Q: The target is a thioesterase domain-containing protein from Alphaproteobacteria.

Target sequence: MRRGEVCLSAPLRPETSQQQGFGHAALAFGLGDSAAGYAALTVMPEGREVVTSEMKIHLLAPARGLRLIARGRVVKPGRRLVIVSADVFAEEDGAETHIALLTGTMVPV

Starting minibinder sequence: SKFYSLIIEAEGRVFEFEVPEEQFEELLSSPAFYEAFQRARELKAPRAIVRFNPDGSITVRPRRED

Co-folded model of the target and the binder:
């Protein structure tokens, strides 16, 4: 895993992961936003913090599976702004479905 | 309470977060979560555990590898 790349994973709960895949949109956004933010931190001096200035999510498919995987990366490590993206997948038995794409801007504080 | 487990892989290292189920969405992307991540990074260990305890305290420690 290189600098500016972060992978988060968390399980989907059986009670809430039924056939209502879009009901997991808030979780996909949270994981993607976090993955992108942590990725931004890895390209900055230690002790710095970031906040999300803006983050857009594109919902691509229902979330079905055992867990979500969010892969965040730095697109542009600017001095005042860090441009980031994240891809979120639903995973089951090694098979991944791309369920969301996030793009956004992190601001060092 | 049940704990929600979240795995962060960054910088060739693994950070295992344990968060109370009822607090998970609130804590995700919160300043407390970022602060805990930075504390775990400072350990410089290949694996770390971060536990958000139900009483509000946060445990950050290296995970021993045999």
């Amino acid at each position: 895993m290189r600098r500016g790349e972060v992978c988060l994973s968390a399980p989907l709960r059986p009670e809430t992961s039924q056939q209502q895949g879009f009901g997991h949109a808030a979780l996909a956004f949270g994981l993607g936003d976090s993955a992108a933010g942590y990725a931004a931190l890895t390209v900055m001096p230690e002790g710095r913090e970031v906040v999300t200035s803006e983050m857009k999510i594109h919902l691509l498919a229902p979330a079905r599976g055992l867990r979500l995987i969010a892969r965040g990366r730095v697109v542009k490590p600017g001095r005042r702004l860090v441009i980031v993206s994240a891809d979120v997948f639903a995973e089951e038995d090694g098979a991944e479905t791309h369920i969301a794409l996030l793009t956004g801007t992190m601001v060092p504080v | 309470s049940k704990f929600y487990s979240l795995i962060i892989e960054a910088e060739g290292r693994v950070f295992e977060f344990e968060v109370p189920e009822e607090q998970f969405e609130e804590l995700l992307s919160s300043p407390a979560f970022y602060e805990a991540f930075q504390r775990a990074r400072e350990l410089k260990a290949p694996r770390a555990i971060v536990r958000f305890n139900p009483d509000g305290s946060i445990t950050v420690r290296p995970r021993r590898e045999d």

A: Every structure and binding outcome here is a prediction from computed models of the complex, not a measurement.

Q: Does E to R at binder position 21 gain or lose affinity relative to the starting design?

A: It is predicted to lose a great deal. E21, in the binder's first helix, grazes the target's R13. With arginine there, the model finds no reliable binding arrangement. A plausible reason is that a favorable pairing of opposite charges becomes a repulsion.

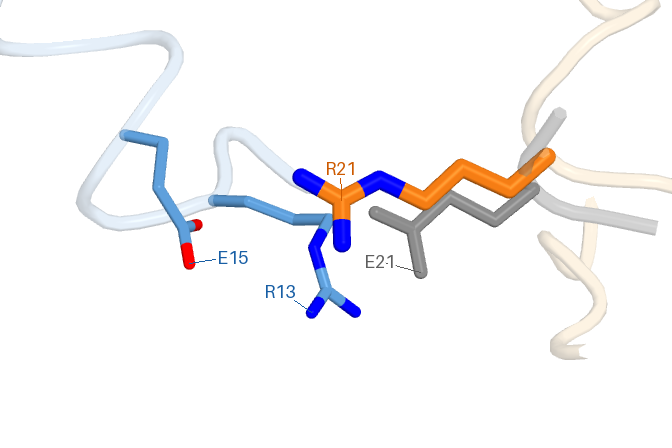
E to R at position 21 beside the target's R13 and E15, with the old side chain gray, the new one orange and target residues blue. Here and below, any dashes link polar atoms that lie close in one sampled model; the text goes by what most predictions agree on, which may be fewer bonds.

Q: How does I to V at position 8 compare with the working design, still the starting sequence?

A: It probably outperforms it, and is kept. Both side chains rest against the target's L8 and Y38 from the binder's first strand, and the binder's F33 gains a backbone hydrogen bond to that tyrosine. Valine suits a strand just as isoleucine does, and being one carbon smaller may let the surfaces settle closer.

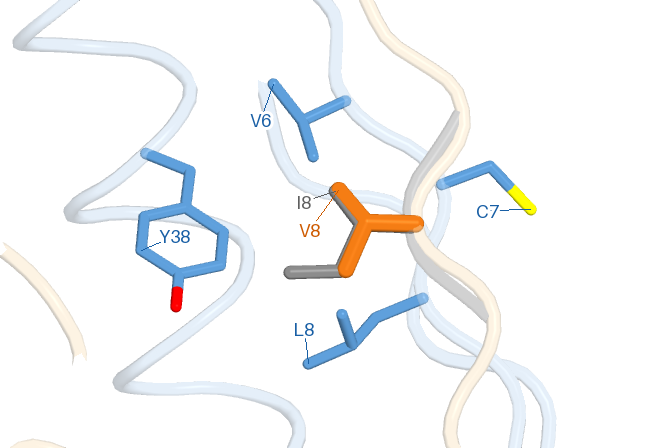
I to V at position 8, with the target's V6, C7, L8 and Y38.

Q: Gain, loss or no change from E to Y at position 35?

A: Essentially no predicted change, so glutamate stays. E35, in the second helix, lies near the target's like-charged E49, which tyrosine only brushes. The binder's Y34 gains a hydrogen bond to the backbone of target D33, while the binder's S29 loses its bonds to target D33 and S34. These changes may cancel out.

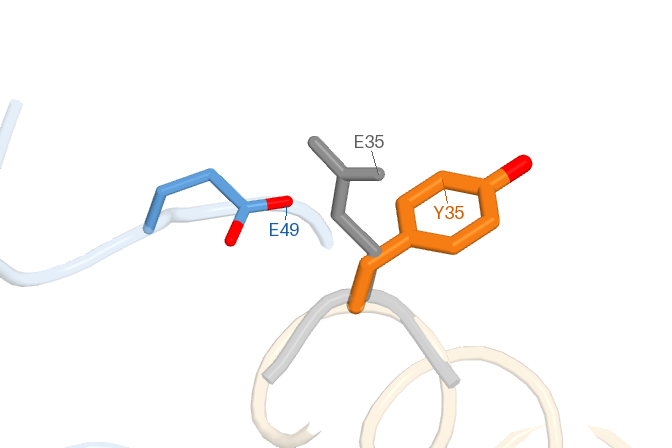
E to Y at position 35, with the target's E49.

Q: Does E to K at position 9 raise or lower affinity?

A: It raises predicted affinity, and lysine joins V8 in the working design. Either residue pairs the first strand with the target's C7 through a backbone hydrogen bond. The new contacts lie elsewhere, with the binder's F17 meeting target Y38 and its F33 meeting target S34. The charge reversal may help seat the binder, though no charged partner for the lysine appears.

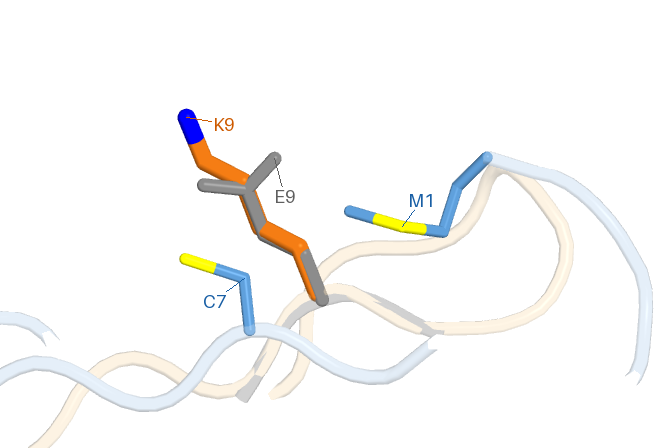
E to K at position 9, with the target's M1 and C7.

Q: How does F to D at position 37 measure up?

A: It probably falls far short, and no dependable complex emerges. F37 reaches from the second helix onto the target's Y38 and L41. Aspartate is short and charged, so it likely leaves that hydrophobic patch uncovered and is costly to bury.

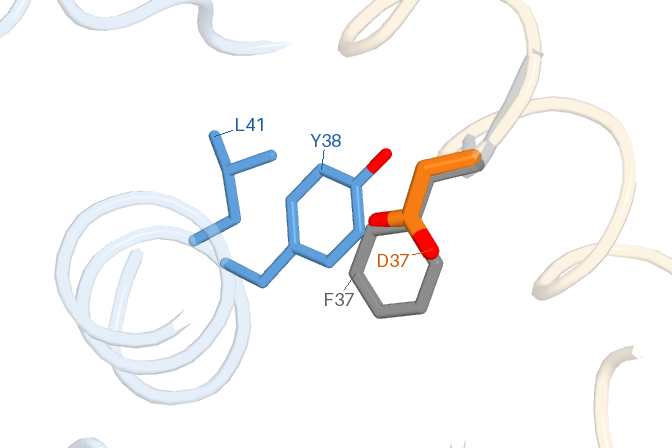
F to D at position 37, with the variant laid onto the earlier design's pose beside the target's Y38 and L41.

Q: Gain, loss or no change from E to D at position 35?

A: A predicted loss. In the current working design E35 has no lasting target contact, whereas aspartate sits near the target's negative E49. The binder also loses Y4's hydrogen bond to target R13 and F33's contact with target S34. Repulsion may contribute, but uncharged tyrosine brings no gain here, so aspartate's poorer fit in helices could also matter.

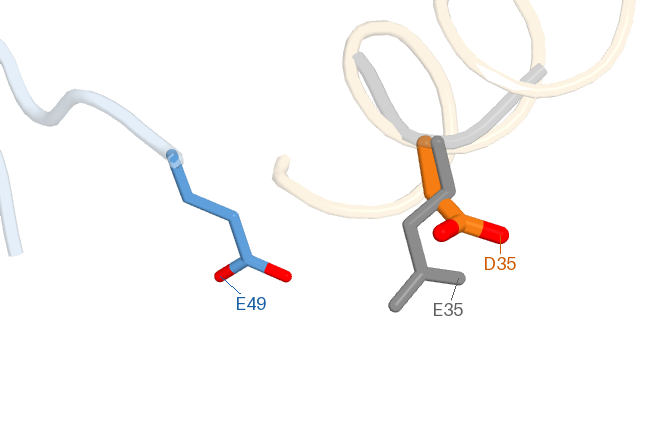
E to D at position 35, with the target's E49.

Q: Does affinity rise or fall with L to Y at position 6?

A: It is expected to fall. Like leucine, tyrosine lies against the target's L8 and A10, and it adds a hydrogen bond to target Y38. Two more form from the binder's S29 and R41. However, the binder's Y4, A10 and F17 lose contacts with target R13, V6 and Y38, respectively. The larger ring may disturb the fit along the first strand more than the extra bonds can repay.

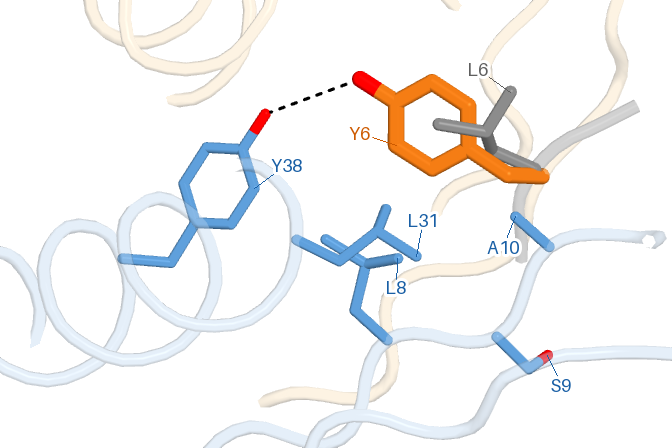
L to Y at position 6, with the target's L8, S9, A10, L31 and Y38.

Q: What about S to K at position 29, compared with the working design?

A: It probably does much worse. S29, in the loop between the helices, hydrogen-bonds to the target's D33 and S34, while lysine keeps no consistent contact. The binder's F17 and F33 lose packing too, although its R41 gains a hydrogen bond. Lysine might seem a good match for target D33, but this spot appears to need serine's short reach.

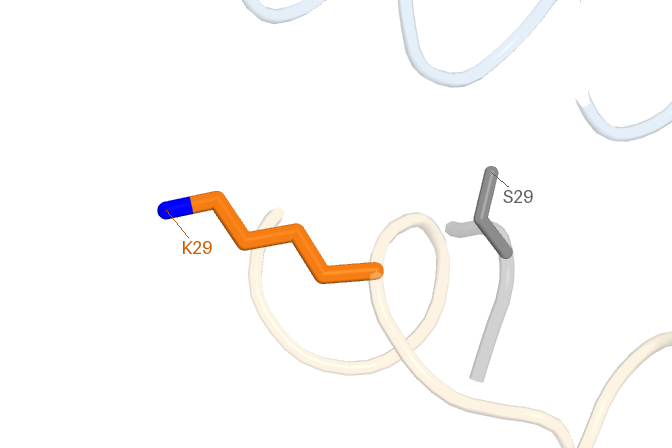
S to K at position 29, with the old binder laid onto the new pose and no target residue close enough to draw.

Q: Gain, loss or no change from K to N at position 44?

A: A computed loss. K44, in a binder loop, lightly touches the target's E46, and asparagine holds no contact. The binder's S29 gains some contact with target D33 and S34, but evidently not enough. The shorter, neutral side chain presumably gives up a useful attraction to the target's glutamate.

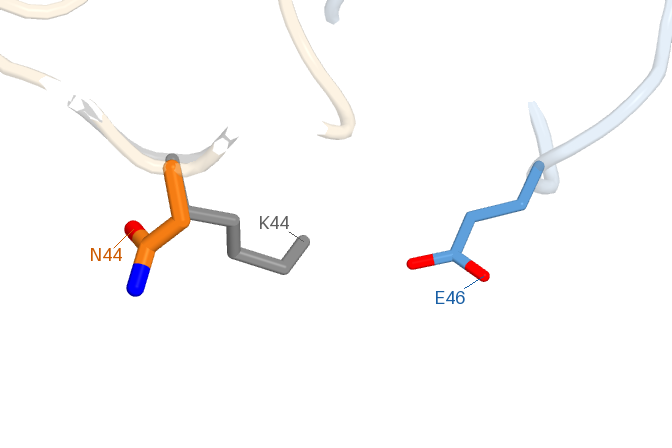
K to N at position 44, with the target's E46.

Q: Does K to F at position 9 strengthen or weaken binding?

A: It weakens predicted binding sharply, leaving no trustworthy placement for the binder. K9's backbone bond to the target's C7 is one phenylalanine could make too, so that contact doesn't explain the result. Since both glutamate and lysine support a complex, the position may prefer a flexible polar side chain to a bulky ring.

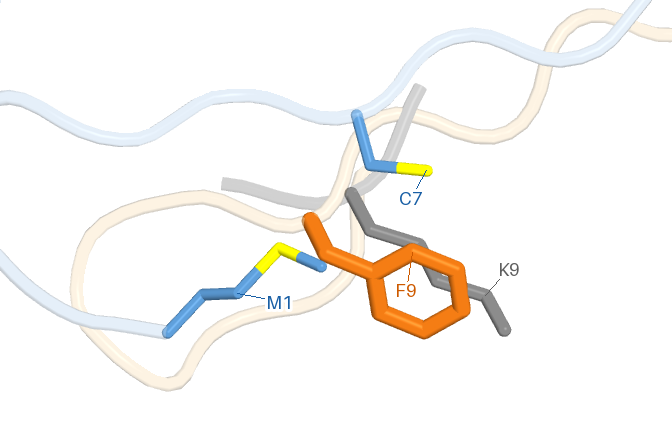
K to F at position 9, with the target's M1 and C7.

Q: How does R to T at position 41 fare against the working design?

A: It probably fares far worse. The binder's R41 lies against the target's T42, and with threonine the model cannot settle on a complex. Threonine may be too short to replace that contact, and its branched shape is less suited to the second helix.

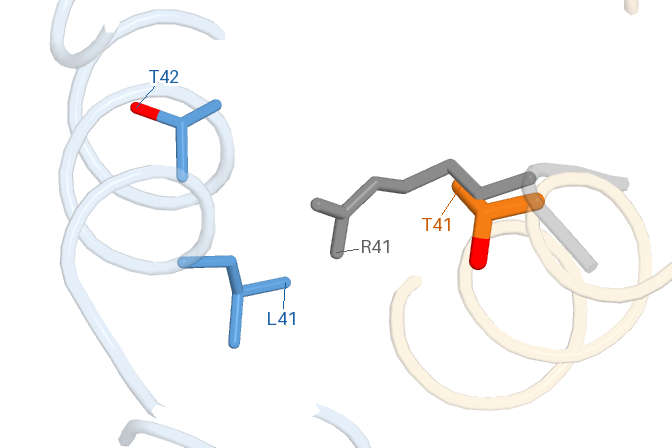
R to T at position 41, with the target's L41 and T42.

Q: Gain, loss or no change from L to Y at position 28?

A: A large predicted loss. Both residues sit in the loop between the helices and press on the target's G30, but with tyrosine the binder's F17 loses touch with target Y38. Glycine lets a neighbor come close to the target's helix, and a bigger ring there may push the binder out of position.

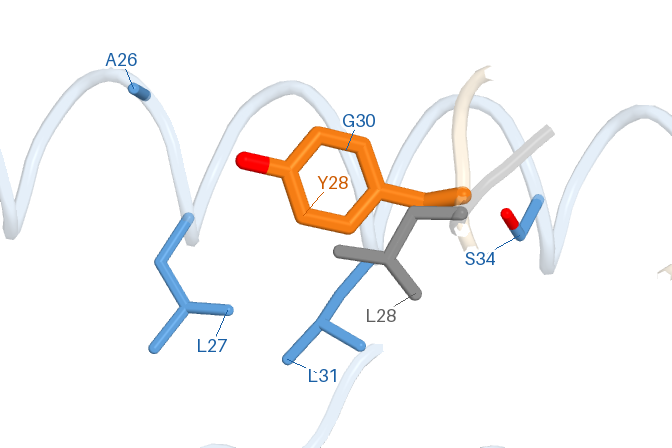
L to Y at position 28, with the target's A26, L27, G30, L31 and S34.

Q: Does A to G at position 36 gain or lose affinity?

A: It is predicted to gain a great deal, and glycine joins V8 and K9 in the working design. Neither residue at this second-helix position makes a stable target contact, so the contacts don't explain it. Glycine usually destabilizes a helix, but removing the methyl group might let the binder pack differently within itself.

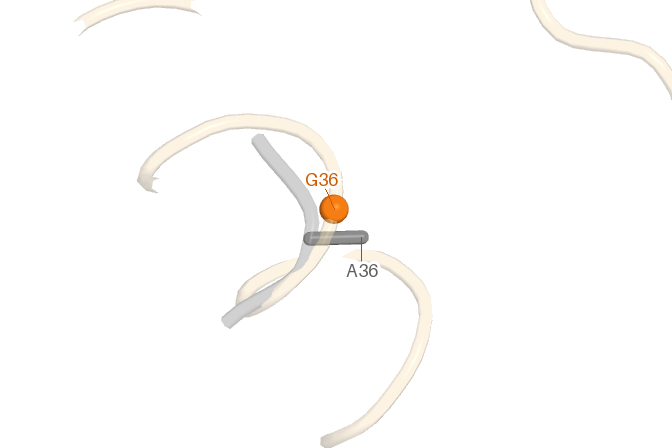
A to G at position 36, with no target residue close enough to draw.

Q: How does F to I at position 17 compare?

A: It probably underperforms the working design. Both side chains reach from the second strand to the target's Y38, and the variant adds a hydrogen bond from the binder's S29 to the backbone of target S34. A flat aromatic ring may simply fit against that tyrosine better than a smaller, branched group.

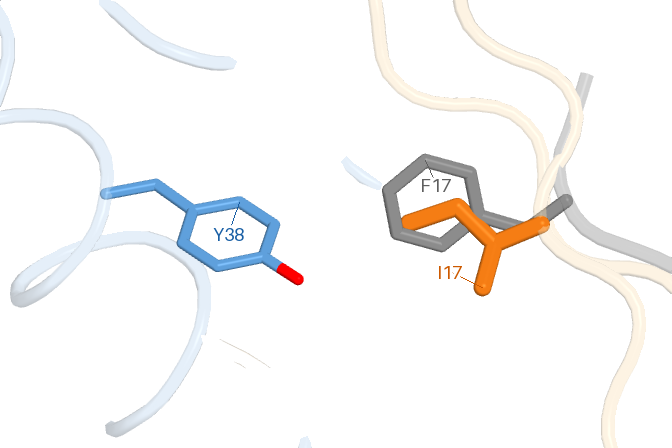
F to I at position 17, with the target's Y38.

Q: Gain, loss or no change from E to N at position 11?

A: A steep predicted loss, with no convincing bound structure. E11, in the loop after the first strand, rests on the target's T42. Asparagine is shorter and uncharged, and either difference could matter, though this one contact hardly explains so large an effect.

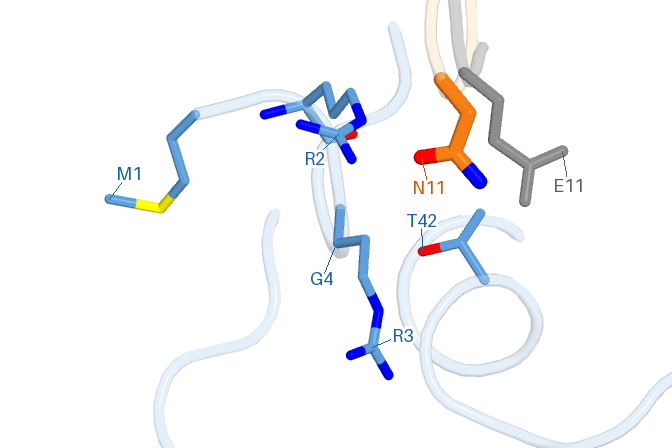
E to N at position 11, with the target's M1, R2, R3, G4 and T42.

Q: Is affinity higher or lower with Q to W at position 38?

A: It is predicted to be much lower. From the second helix, Q38 touches the target's L41 and hydrogen-bonds to the backbone of target R48. Tryptophan gives up both and leans on the target's E46 and G47. The big ring seems a poor substitute for a slim amide that can reach an exposed backbone group.

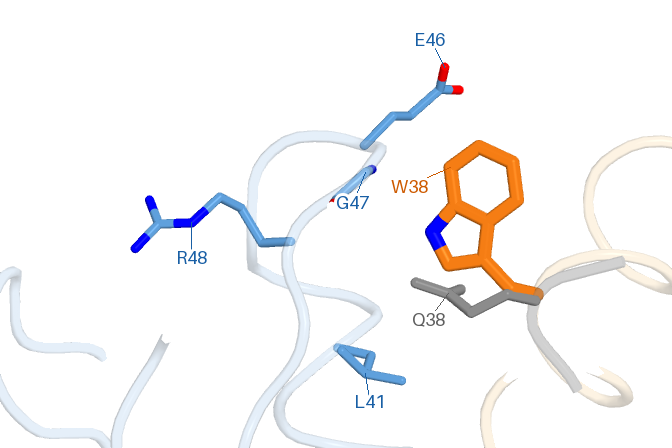
Q to W at position 38, with the target's L41, E46, G47 and R48.

Q: Which design comes out best overall?

A: The one combining I to V at position 8, E to K at position 9 and A to G at position 36. It is predicted to bind far better than the start, with a confidently modelled interface.

Final sequence: SKFYSLIVKAEGRVFEFEVPEEQFEELLSSPAFYEGFQRARELKAPRAIVRFNPDGSITVRPRRED

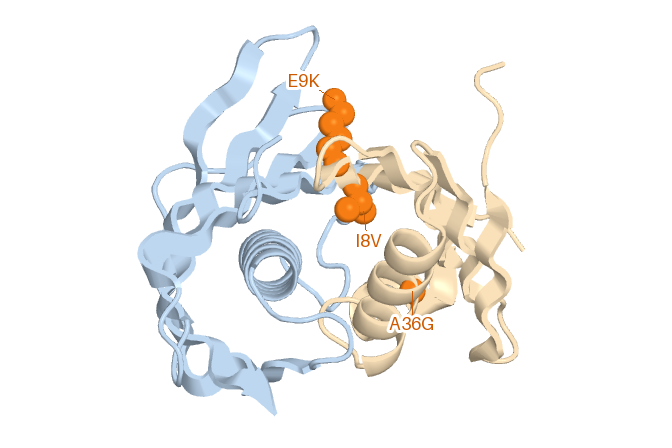
The final complex, with the target pale blue, the binder pale orange and the edited side chains at positions 8, 9 and 36 as orange spheres.

Q: What does this target want from a binder?

A: The predictions favor a strand that pairs with the target's own, through backbone bonds from binder positions 7 and 9 to target S9 and C7. Compact hydrophobic side chains suit positions 6 and 8, beside target L8, and lysine does best of those tried at 9. The target's Y38 and L41 form a patch covered by the binder's aromatic F17, F33, Y34 and F37, while binder F24 and L28 cover target L27, G30 and L31.

Around that core, the models favor polar residues of the right length and charge: the binder's E21 for target R13, S29 for target D33 and S34, Q38 for the backbone of target R48, K44 for target E46, and E11 and R41 for target T42. Glycine is preferred at 36, for reasons that remain unclear.

The predictions argue against large rings at binder positions 6, 9, 28 and 38, aspartate at 35 or 37, positive charge at 21 or 29, and smaller replacements at 11, 17, 41 and 44.